Engineer: The target is the PBS lyase HEAT domain protein repeat-containing protein from Thiocapsa marina, possibly just one domain of it: MGGFLVTPSMVIKCLAAIALGESRLDGALDLVRARWNAEPVKRGAAAHLSLRAAALHRSEAALDWLVSFVGDADRASEHVAIAELGAYRNNARQRKRLRGVVAERGNPRLGAANAKAFPPPTPGT

The starting design is a 65-residue minibinder: QFKEKFKKMSPSEAISYVLSLLPIIRAERASGDSGSSSSSLREILEVLADLFEIAWEMDADDDDQ

Modelled complex:
Amino acid sequence: MGGFLVTPSMVIKCLAAIALGESRLDGALDLVRARWNAEPVKRGAAAHLSLRAAALHRSEAALDWLVSFVGDADRASEHVAIAELGAYRNNARQRKRLRGVVAERGNPRLGAANAKAFPPPTPGT
Amino acid sequence: QFKEKFKKMSPSEAISYVLSLLPIIRAERASGDSGSSSSSLREILEVLADLFEIAWEMDADDDDQ
């Protein structure tokens, strides 16, 4: 990511996305997904805030949505979704689920991204 | 209405306001089934929906030109 500038509108977007995700209300997830769909630049930092909000929401629907970016070759931002799902790296169920989805894709770049976001558990952590 | 008030805020006032919501959200969530006692969480959700829309409007005005 080159040339990232922090603007007041970007700071407000970040904070709003965090707040929406942490609210854990069902309506919040709907807003997050609608913003993603409305965002014209799917590879931009603003669009990726919707993925961050979903990861913070932690609902089954939010995690399903994030995983859909990894499982569908036609969707943008699969590497960002994998990185955000890394917040669940100590959750055995989610680790196993994502490994399966990535294996079905057969994409070595996704495999490398998965290994980075979900490194082998270390003893004592 | 919140939208009109928020549009009149300076960027630093807006940032401070959103920052002040995070501890409230965390406290309401930590108090258990936050949806039951918390018309405040539902009201906060409406405010956050407005903030999302306004922040993107600010960005569209500044960045696309």

Where do they meet?

Analyst: The binder's second and third helices cover a largely helical, nonpolar target surface that includes Ile12, Leu15, Ala16, Ala19, Leu20 and Leu31. Charged target residues border it, among them Lys13, Glu22, Arg35 and Glu39. All structures and binding effects here are computed, so they are plausible estimates rather than measurements.

Engineer: Call the best design so far the incumbent. How does binder Gln65 to Asn compare with the start?

Analyst: It probably matches it. Neither amide makes steady target contact from the binder's tail, and the start remains the incumbent.

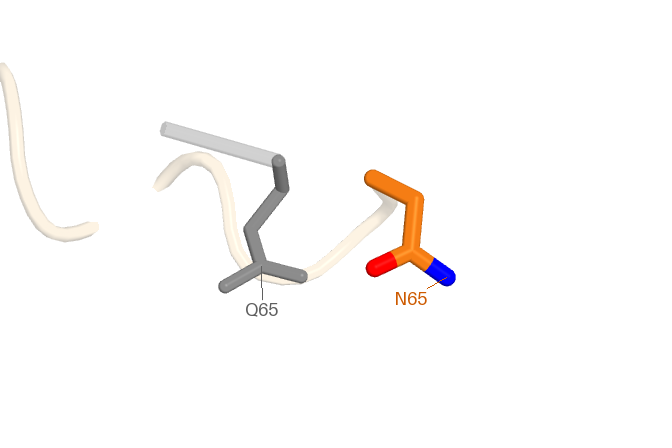
Gln65 to Asn, with no target residue near enough to draw; close-ups show old side chains in gray, new ones in orange and target residues in blue. Dashes in these pictures mark polar contacts in a single prediction; the discussion ignores those that don't recur across predictions.

Engineer: Is binding worse or better with Leu19 to Arg plus Trp56 to Val?

Analyst: Worse, by prediction, with no reliable pose. In the incumbent, Leu19 rests on target Leu15, while Trp56 touches target Lys13, Arg35 and Ala46 and hydrogen-bonds to Glu39. Either a charge on a nonpolar patch or the missing ring could be responsible.

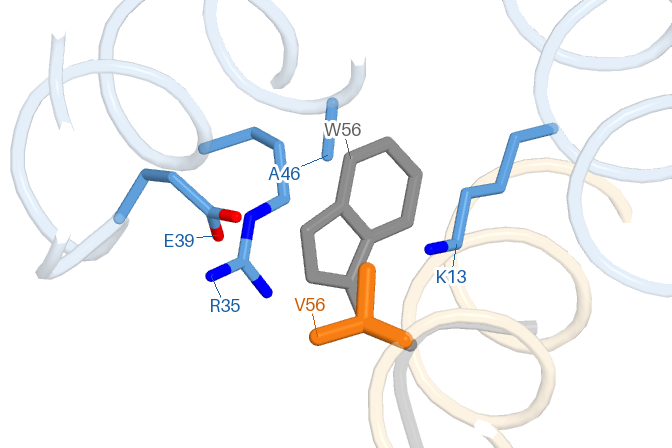
Trp56 to Val, with target Lys13, Arg35, Glu39 and Ala46.

Engineer: What does Trp56 to Ile alone do to the bound state?

Analyst: It is predicted to destabilise it, leaving the placement uncertain. Like valine, isoleucine lacks the indole's broad face and hydrogen-bond donor, so hydrophobicity alone seems insufficient here.

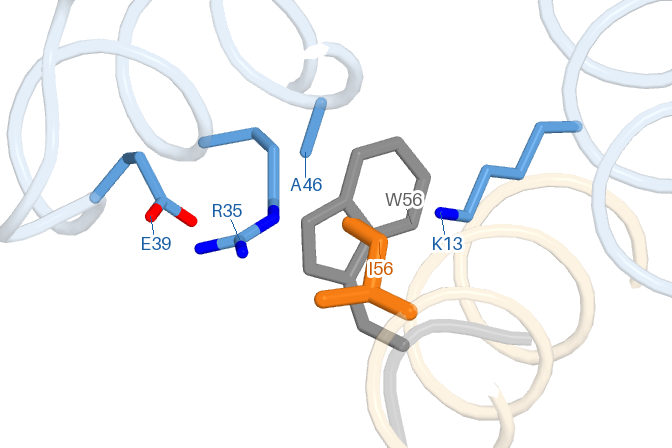
Trp56 to Ile, with target Lys13, Arg35, Glu39 and Ala46.

Engineer: Evaluate Ile15 to Trp with Phe52 to Met.

Analyst: It probably underperforms the incumbent, and no clear pose emerges. Ile15 sits against target Val11 and Ile12, where tryptophan may be too bulky. Methionine replaces a rigid ring lying on target Ala16, Ala17, Leu20 and Arg35. Their effects cannot be separated.

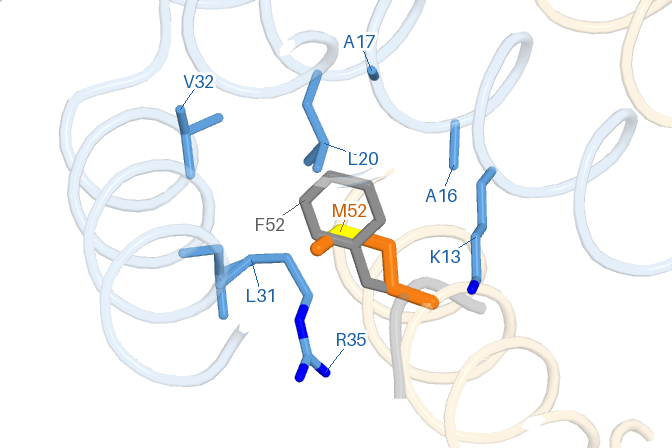
Phe52 to Met, with target residues including Ala16, Ala17, Leu20 and Arg35.

Engineer: Do Leu51 to Ala and Phe52 to Leu weaken or strengthen binding?

Analyst: They are predicted to strengthen it, and this becomes the incumbent. Leu51 had no steady contact, and alanine only grazes target Ile12. Leu52 meets target Lys13 and Ala16, giving up the ring's reach to Ala17, Leu20 and Arg35. Binder Ala55 gains target Ser9, while binder Ala14 and Met58 loosen from target Ile12. Smaller side chains may let the third helix settle better, though neither substitution is isolated.

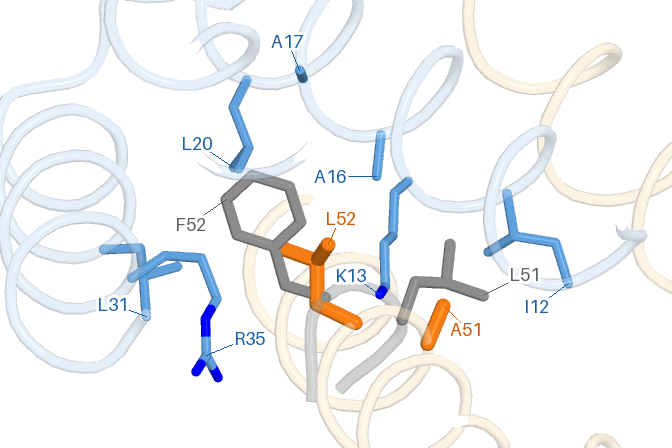
Leu51 to Ala and Phe52 to Leu, with target residues including Ile12, Lys13, Ala16 and Leu20.

Engineer: How is the complex affected by Leu45 to Ala plus Met58 to His?

Analyst: It is strongly destabilised in the prediction. Leu45 fills a patch formed by target Leu25, Gly27, Ala28 and Leu31, whereas alanine only brushes Leu20 and Leu25. His58 hardly reaches target Ser9, which methionine lay against. Binder Leu41 and Ala49 also lose target Leu25 and Leu31, respectively. That suggests this end of the helix loosens, although either substitution may contribute.

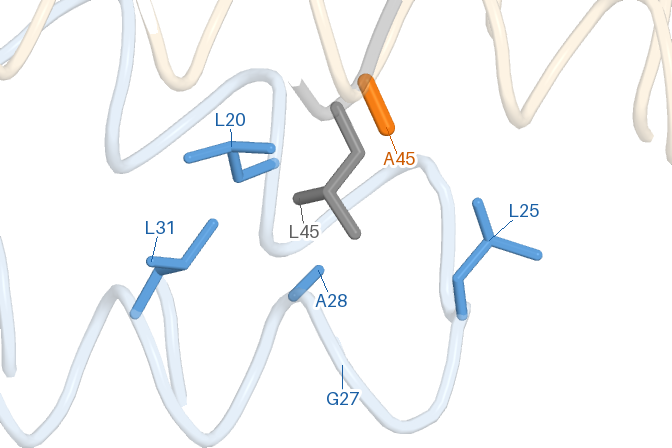
Leu45 to Ala, with target Leu20, Leu25, Gly27, Ala28 and Leu31.

Engineer: How does Leu19 to Ile with Ile25 to Arg measure up?

Analyst: It probably falls far below the incumbent, with no dependable pose. Branching nearer the backbone could spoil position 19's fit on target Leu15. Arginine also brings length and charge to where Ile25 nestles against target Ala19, Glu22 and Ser23. A nearby glutamate apparently does not guarantee a useful salt bridge.

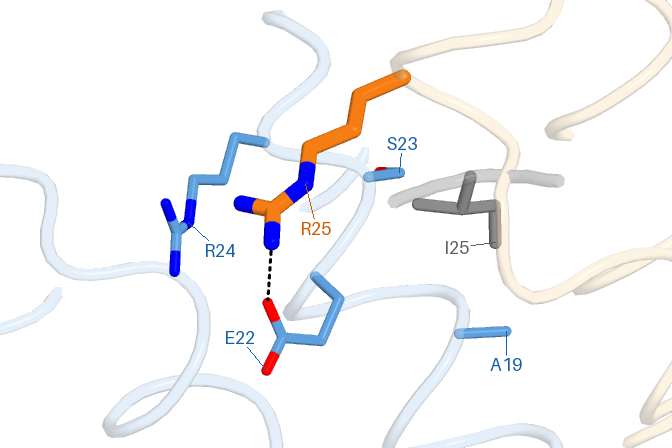
Ile25 to Arg, with target Ala19, Glu22, Ser23 and Arg24.

Engineer: Is binding worse or better with Ala14 to Lys?

Analyst: Better, as modelled, so it is carried forward. Alanine scarcely reaches target Ile12, but lysine lies against it, presumably using its hydrocarbon stem while the charged tip stays in water. Binder Met58 gains target Pro8 and regains Ile12, although binder Phe6 loses its contact with that isoleucine.

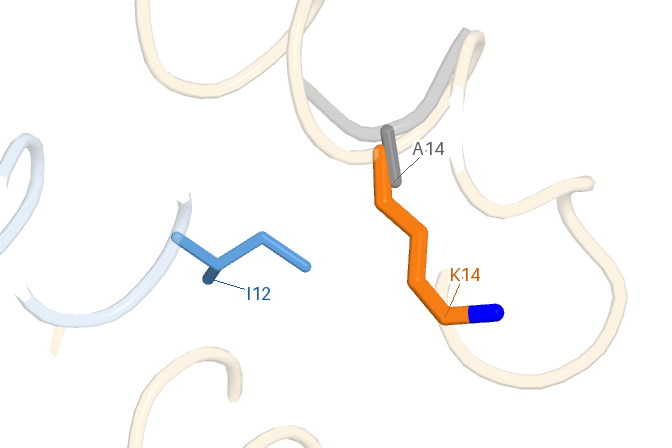
Ala14 to Lys, with target Ile12.

Engineer: Characterise the bound state with Val18 to Ala and Asp62 to Glu.

Analyst: It is expected to be much less stable, and the pose is unresolved. Val18 presses on target Leu15, while Asp62 has no steady partner. Lost packing is the obvious suspect, but the pair cannot establish that.

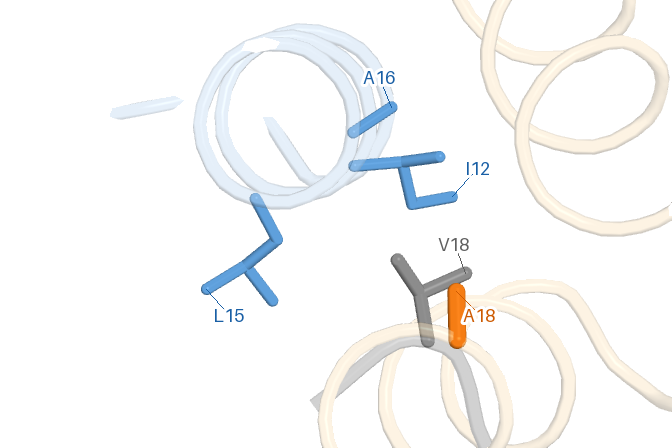
Val18 to Ala, overlaid on the incumbent's pose, with target Ile12, Leu15 and Ala16.

Engineer: Then evaluate Val18 to Ala by itself.

Analyst: It probably underperforms by a wide margin, again without a trustworthy pose. This substitution is enough to account for the previous loss. Removing valine's methyl groups likely leaves a gap against target Leu15, in the middle of the interface.

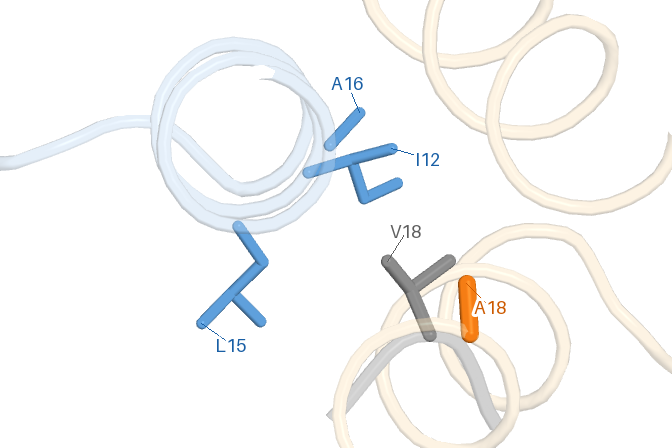
Val18 to Ala, overlaid on the incumbent's pose, with target Ile12, Leu15 and Ala16.

Engineer: Which way does binding move with Ile15 to Val plus Leu48 to Lys?

Analyst: It is predicted to get far worse, with no settled placement. Valine shortens a side chain covering target Pro8, Val11 and Ile12. Leu48 lies on target Ala16, Ala19 and Leu20, which offer no partner for lysine's charge. Either could hurt.

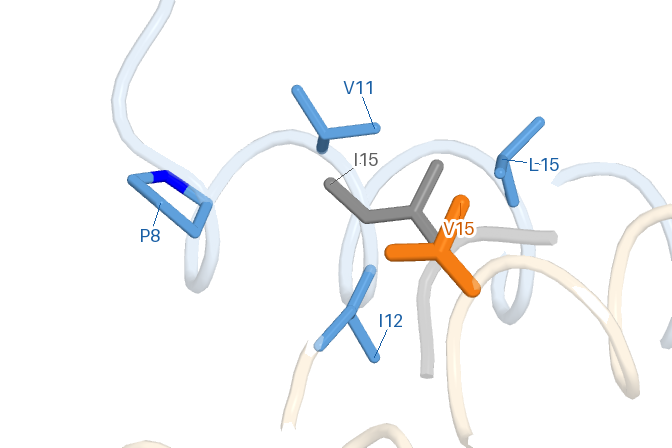
Ile15 to Val, with target Pro8, Val11, Ile12 and Leu15.

Engineer: What is the impact of Leu45 to Met with Met58 to Tyr?

Analyst: The modelled complex is greatly destabilised and its geometry uncertain. Methionine may fill the patch between target Leu25 and Leu31 less snugly than leucine. A rigid tyrosine may also struggle to follow Met58 across target Pro8, Ser9 and Ile12.

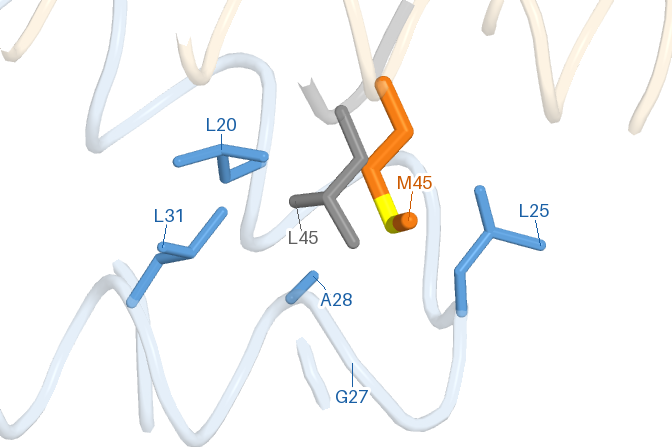
Leu45 to Met, with target Leu20, Leu25, Gly27, Ala28 and Leu31.

Engineer: How does Asp59 to Ser compare with the incumbent?

Analyst: It probably matches it, so the incumbent stays. Aspartate forms a salt bridge with target Lys13 and a hydrogen bond to Ser9. Serine hydrogen-bonds to Lys13 instead, and binder Ala55 loses target Ser9. A neutral polar partner seems adequate for this lysine.

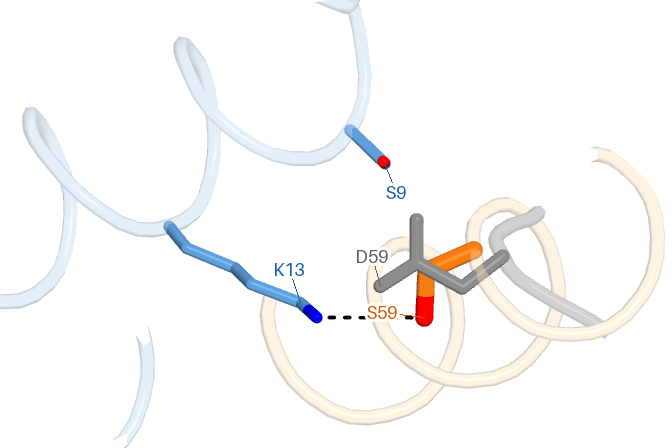
Asp59 to Ser, with target Ser9 and Lys13.

Engineer: Is binding worse or better with Arg29 to Met and Leu41 to Phe?

Analyst: Far worse, by prediction, and no convincing pose remains. Arg29 sits near the like charge of target Arg24, but it forms a salt bridge with target Glu22 and hydrogen-bonds to that residue's backbone. Methionine can replace neither interaction. Phenylalanine may additionally crowd target Leu25, where Leu41 rests.

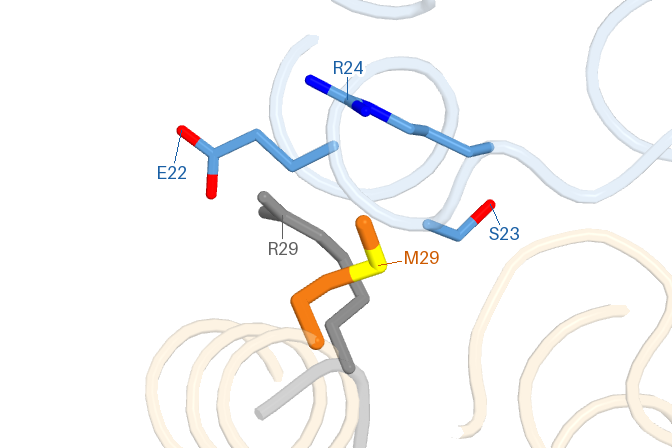
Arg29 to Met, with target Glu22, Ser23 and Arg24.

Engineer: How does the bound state respond to Ala51 to Ile plus Leu52 to Phe?

Analyst: It is destabilised in the model. Ile51 only skims target Ile12 and Ala16, adding little over alanine. Phe52 trades target Lys13 for Ala17, Leu20 and Arg35, and binder Trp56 gains target Ala46. However, binder Leu48 loses target Ala16, and binder Ala55 loses target Ser9. Extra bulk here seems to compromise the neighbours' fit.

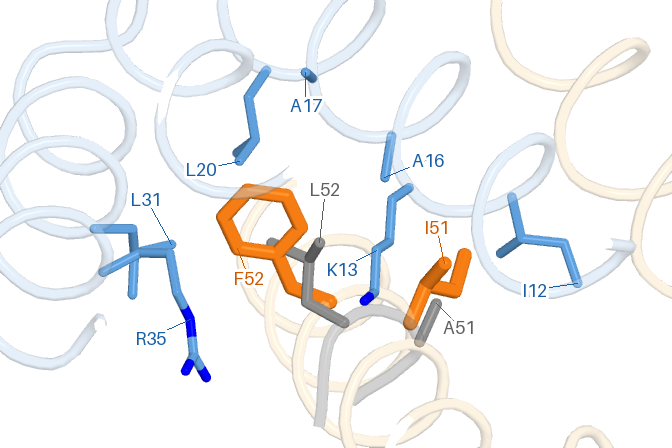
Ala51 to Ile and Leu52 to Phe, with target residues including Ile12, Lys13, Ala16 and Leu20.

Engineer: Evaluate Ala55 to Val together with Met58 to Leu.

Analyst: It probably trails the incumbent badly, with no reliable pose. Ala55 is tucked against target Ser9, Ile12 and Lys13, perhaps leaving no room for valine. Leucine may also lack Met58's reach across target Pro8, Ser9 and Ile12.

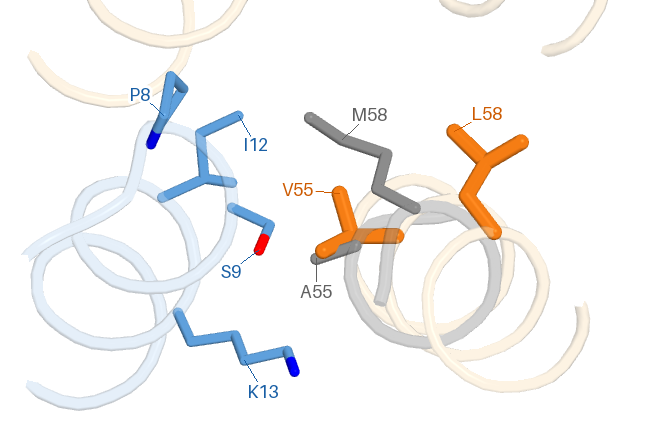
Ala55 to Val and Met58 to Leu, with target Pro8, Ser9, Ile12 and Lys13.

Engineer: Does Leu48 to Tyr help or hurt binding?

Analyst: It is predicted to hurt greatly. Tyrosine keeps target Ala16 and Ala19 but exchanges Leu20 for Leu15. Binder Leu45 picks up target Leu20 and binder Arg26 packs against target Glu22, yet binder Met58 loses target Pro8 and Ile12. The larger ring plausibly shifts the helix, and its hydroxyl is ill suited to these nonpolar surroundings.

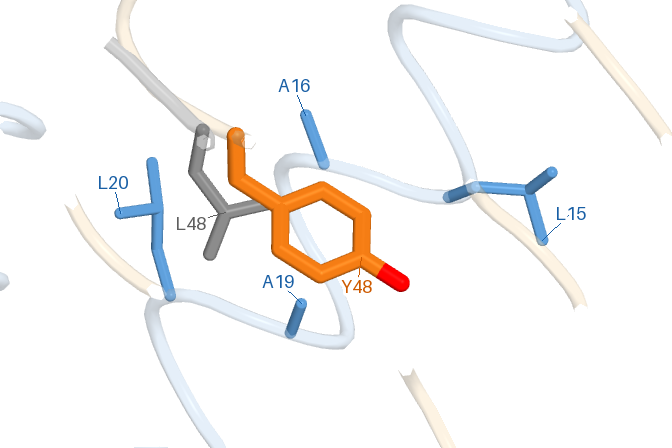
Leu48 to Tyr, with target Leu15, Ala16, Ala19 and Leu20.

Engineer: Characterise the bound state with Asp59 to Ser plus Asp62 to Glu.

Analyst: It is predicted to be stabilised, and this becomes the incumbent. Ser59 again hydrogen-bonds to target Lys13, and binder Ala55 again loses target Ser9. Where Asp62 had no steady contact, the longer Glu62 lies against target Thr7 and hydrogen-bonds to it and to Ser9, including Ser9's backbone. Since Ser59 alone made little difference, the gain probably comes from Glu62, at least alongside that serine.

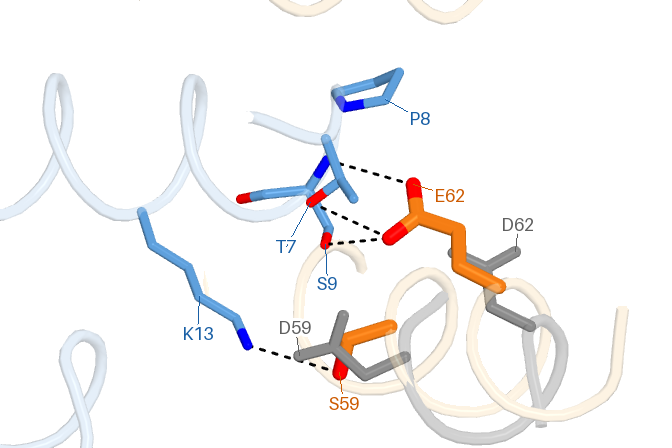
Asp59 to Ser and Asp62 to Glu, with target Thr7, Pro8, Ser9 and Lys13.

Engineer: How does Val18 to Ala with Leu22 to Val compare?

Analyst: It probably does far worse, and its placement is unclear. Ala18 was already costly alone, presumably by uncovering target Leu15. Shortening Leu22 could weaken packing on target Ile18 and Ala19, but its share is unknown.

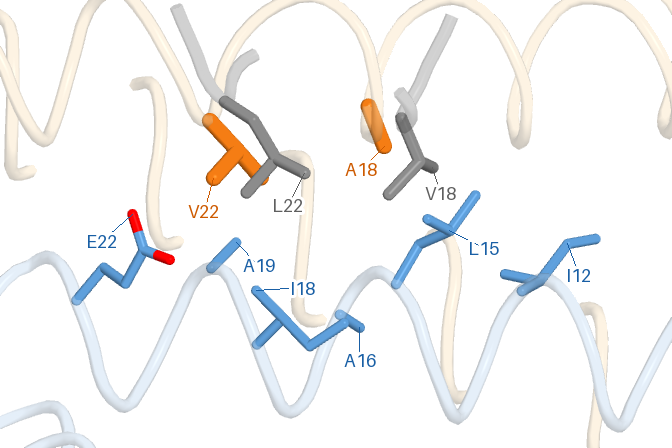
Val18 to Ala and Leu22 to Val, overlaid on the incumbent's pose, with target residues including Leu15, Ile18 and Ala19.

Engineer: Which design is best overall?

Analyst: The one carrying Ala14 to Lys, Leu51 to Ala, Phe52 to Leu, Asp59 to Ser and Asp62 to Glu. It is predicted to bind far better than the start, with a confidently modelled interface: QFKEKFKKMSPSEKISYVLSLLPIIRAERASGDSGSSSSSLREILEVLADALEIAWEMSADEDDQ

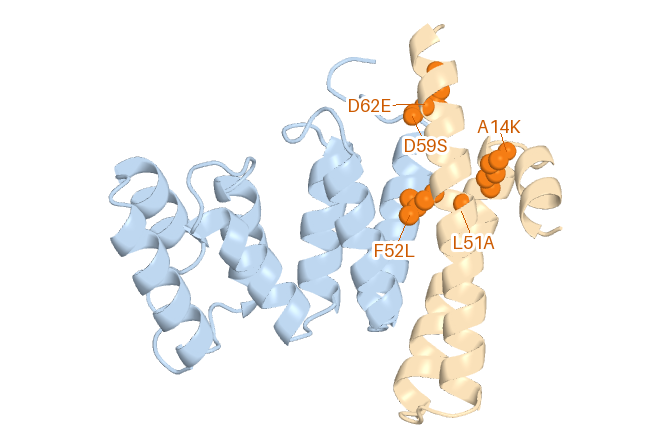
The final complex, with the target pale blue, the binder pale orange and side chains that differ from the start as orange spheres.

Engineer: What does this target want from a binder?

Analyst: The predictions favor a closely fitted aliphatic centre. The clearest cases are binder Val18 on target Leu15, and binder Leu48 on target Ala16, Ala19 and Leu20. Binder Ile15, Leu19, Leu22, Ile25, Leu41, Leu45, Ala55 and Met58 extend that surface, though they were changed only in pairs. The smaller combination of Ala51 and Leu52 is preferred over the bulkier pairs tried.

Around the rim, they favor reach and polar partners: binder Lys14 on target Ile12, binder Trp56 against target Arg35 and Glu39, and binder Glu62 bonding to target Thr7 and Ser9. Binder Arg26 and Arg29 pair with target Glu22, and either serine or aspartate at binder position 59 serves target Lys13.

They argue against shrinking Val18, putting tyrosine at 48 or replacing Trp56 with a branched aliphatic residue. More tentatively, they discourage charges on the nonpolar centre and added bulk where the helices already sit close.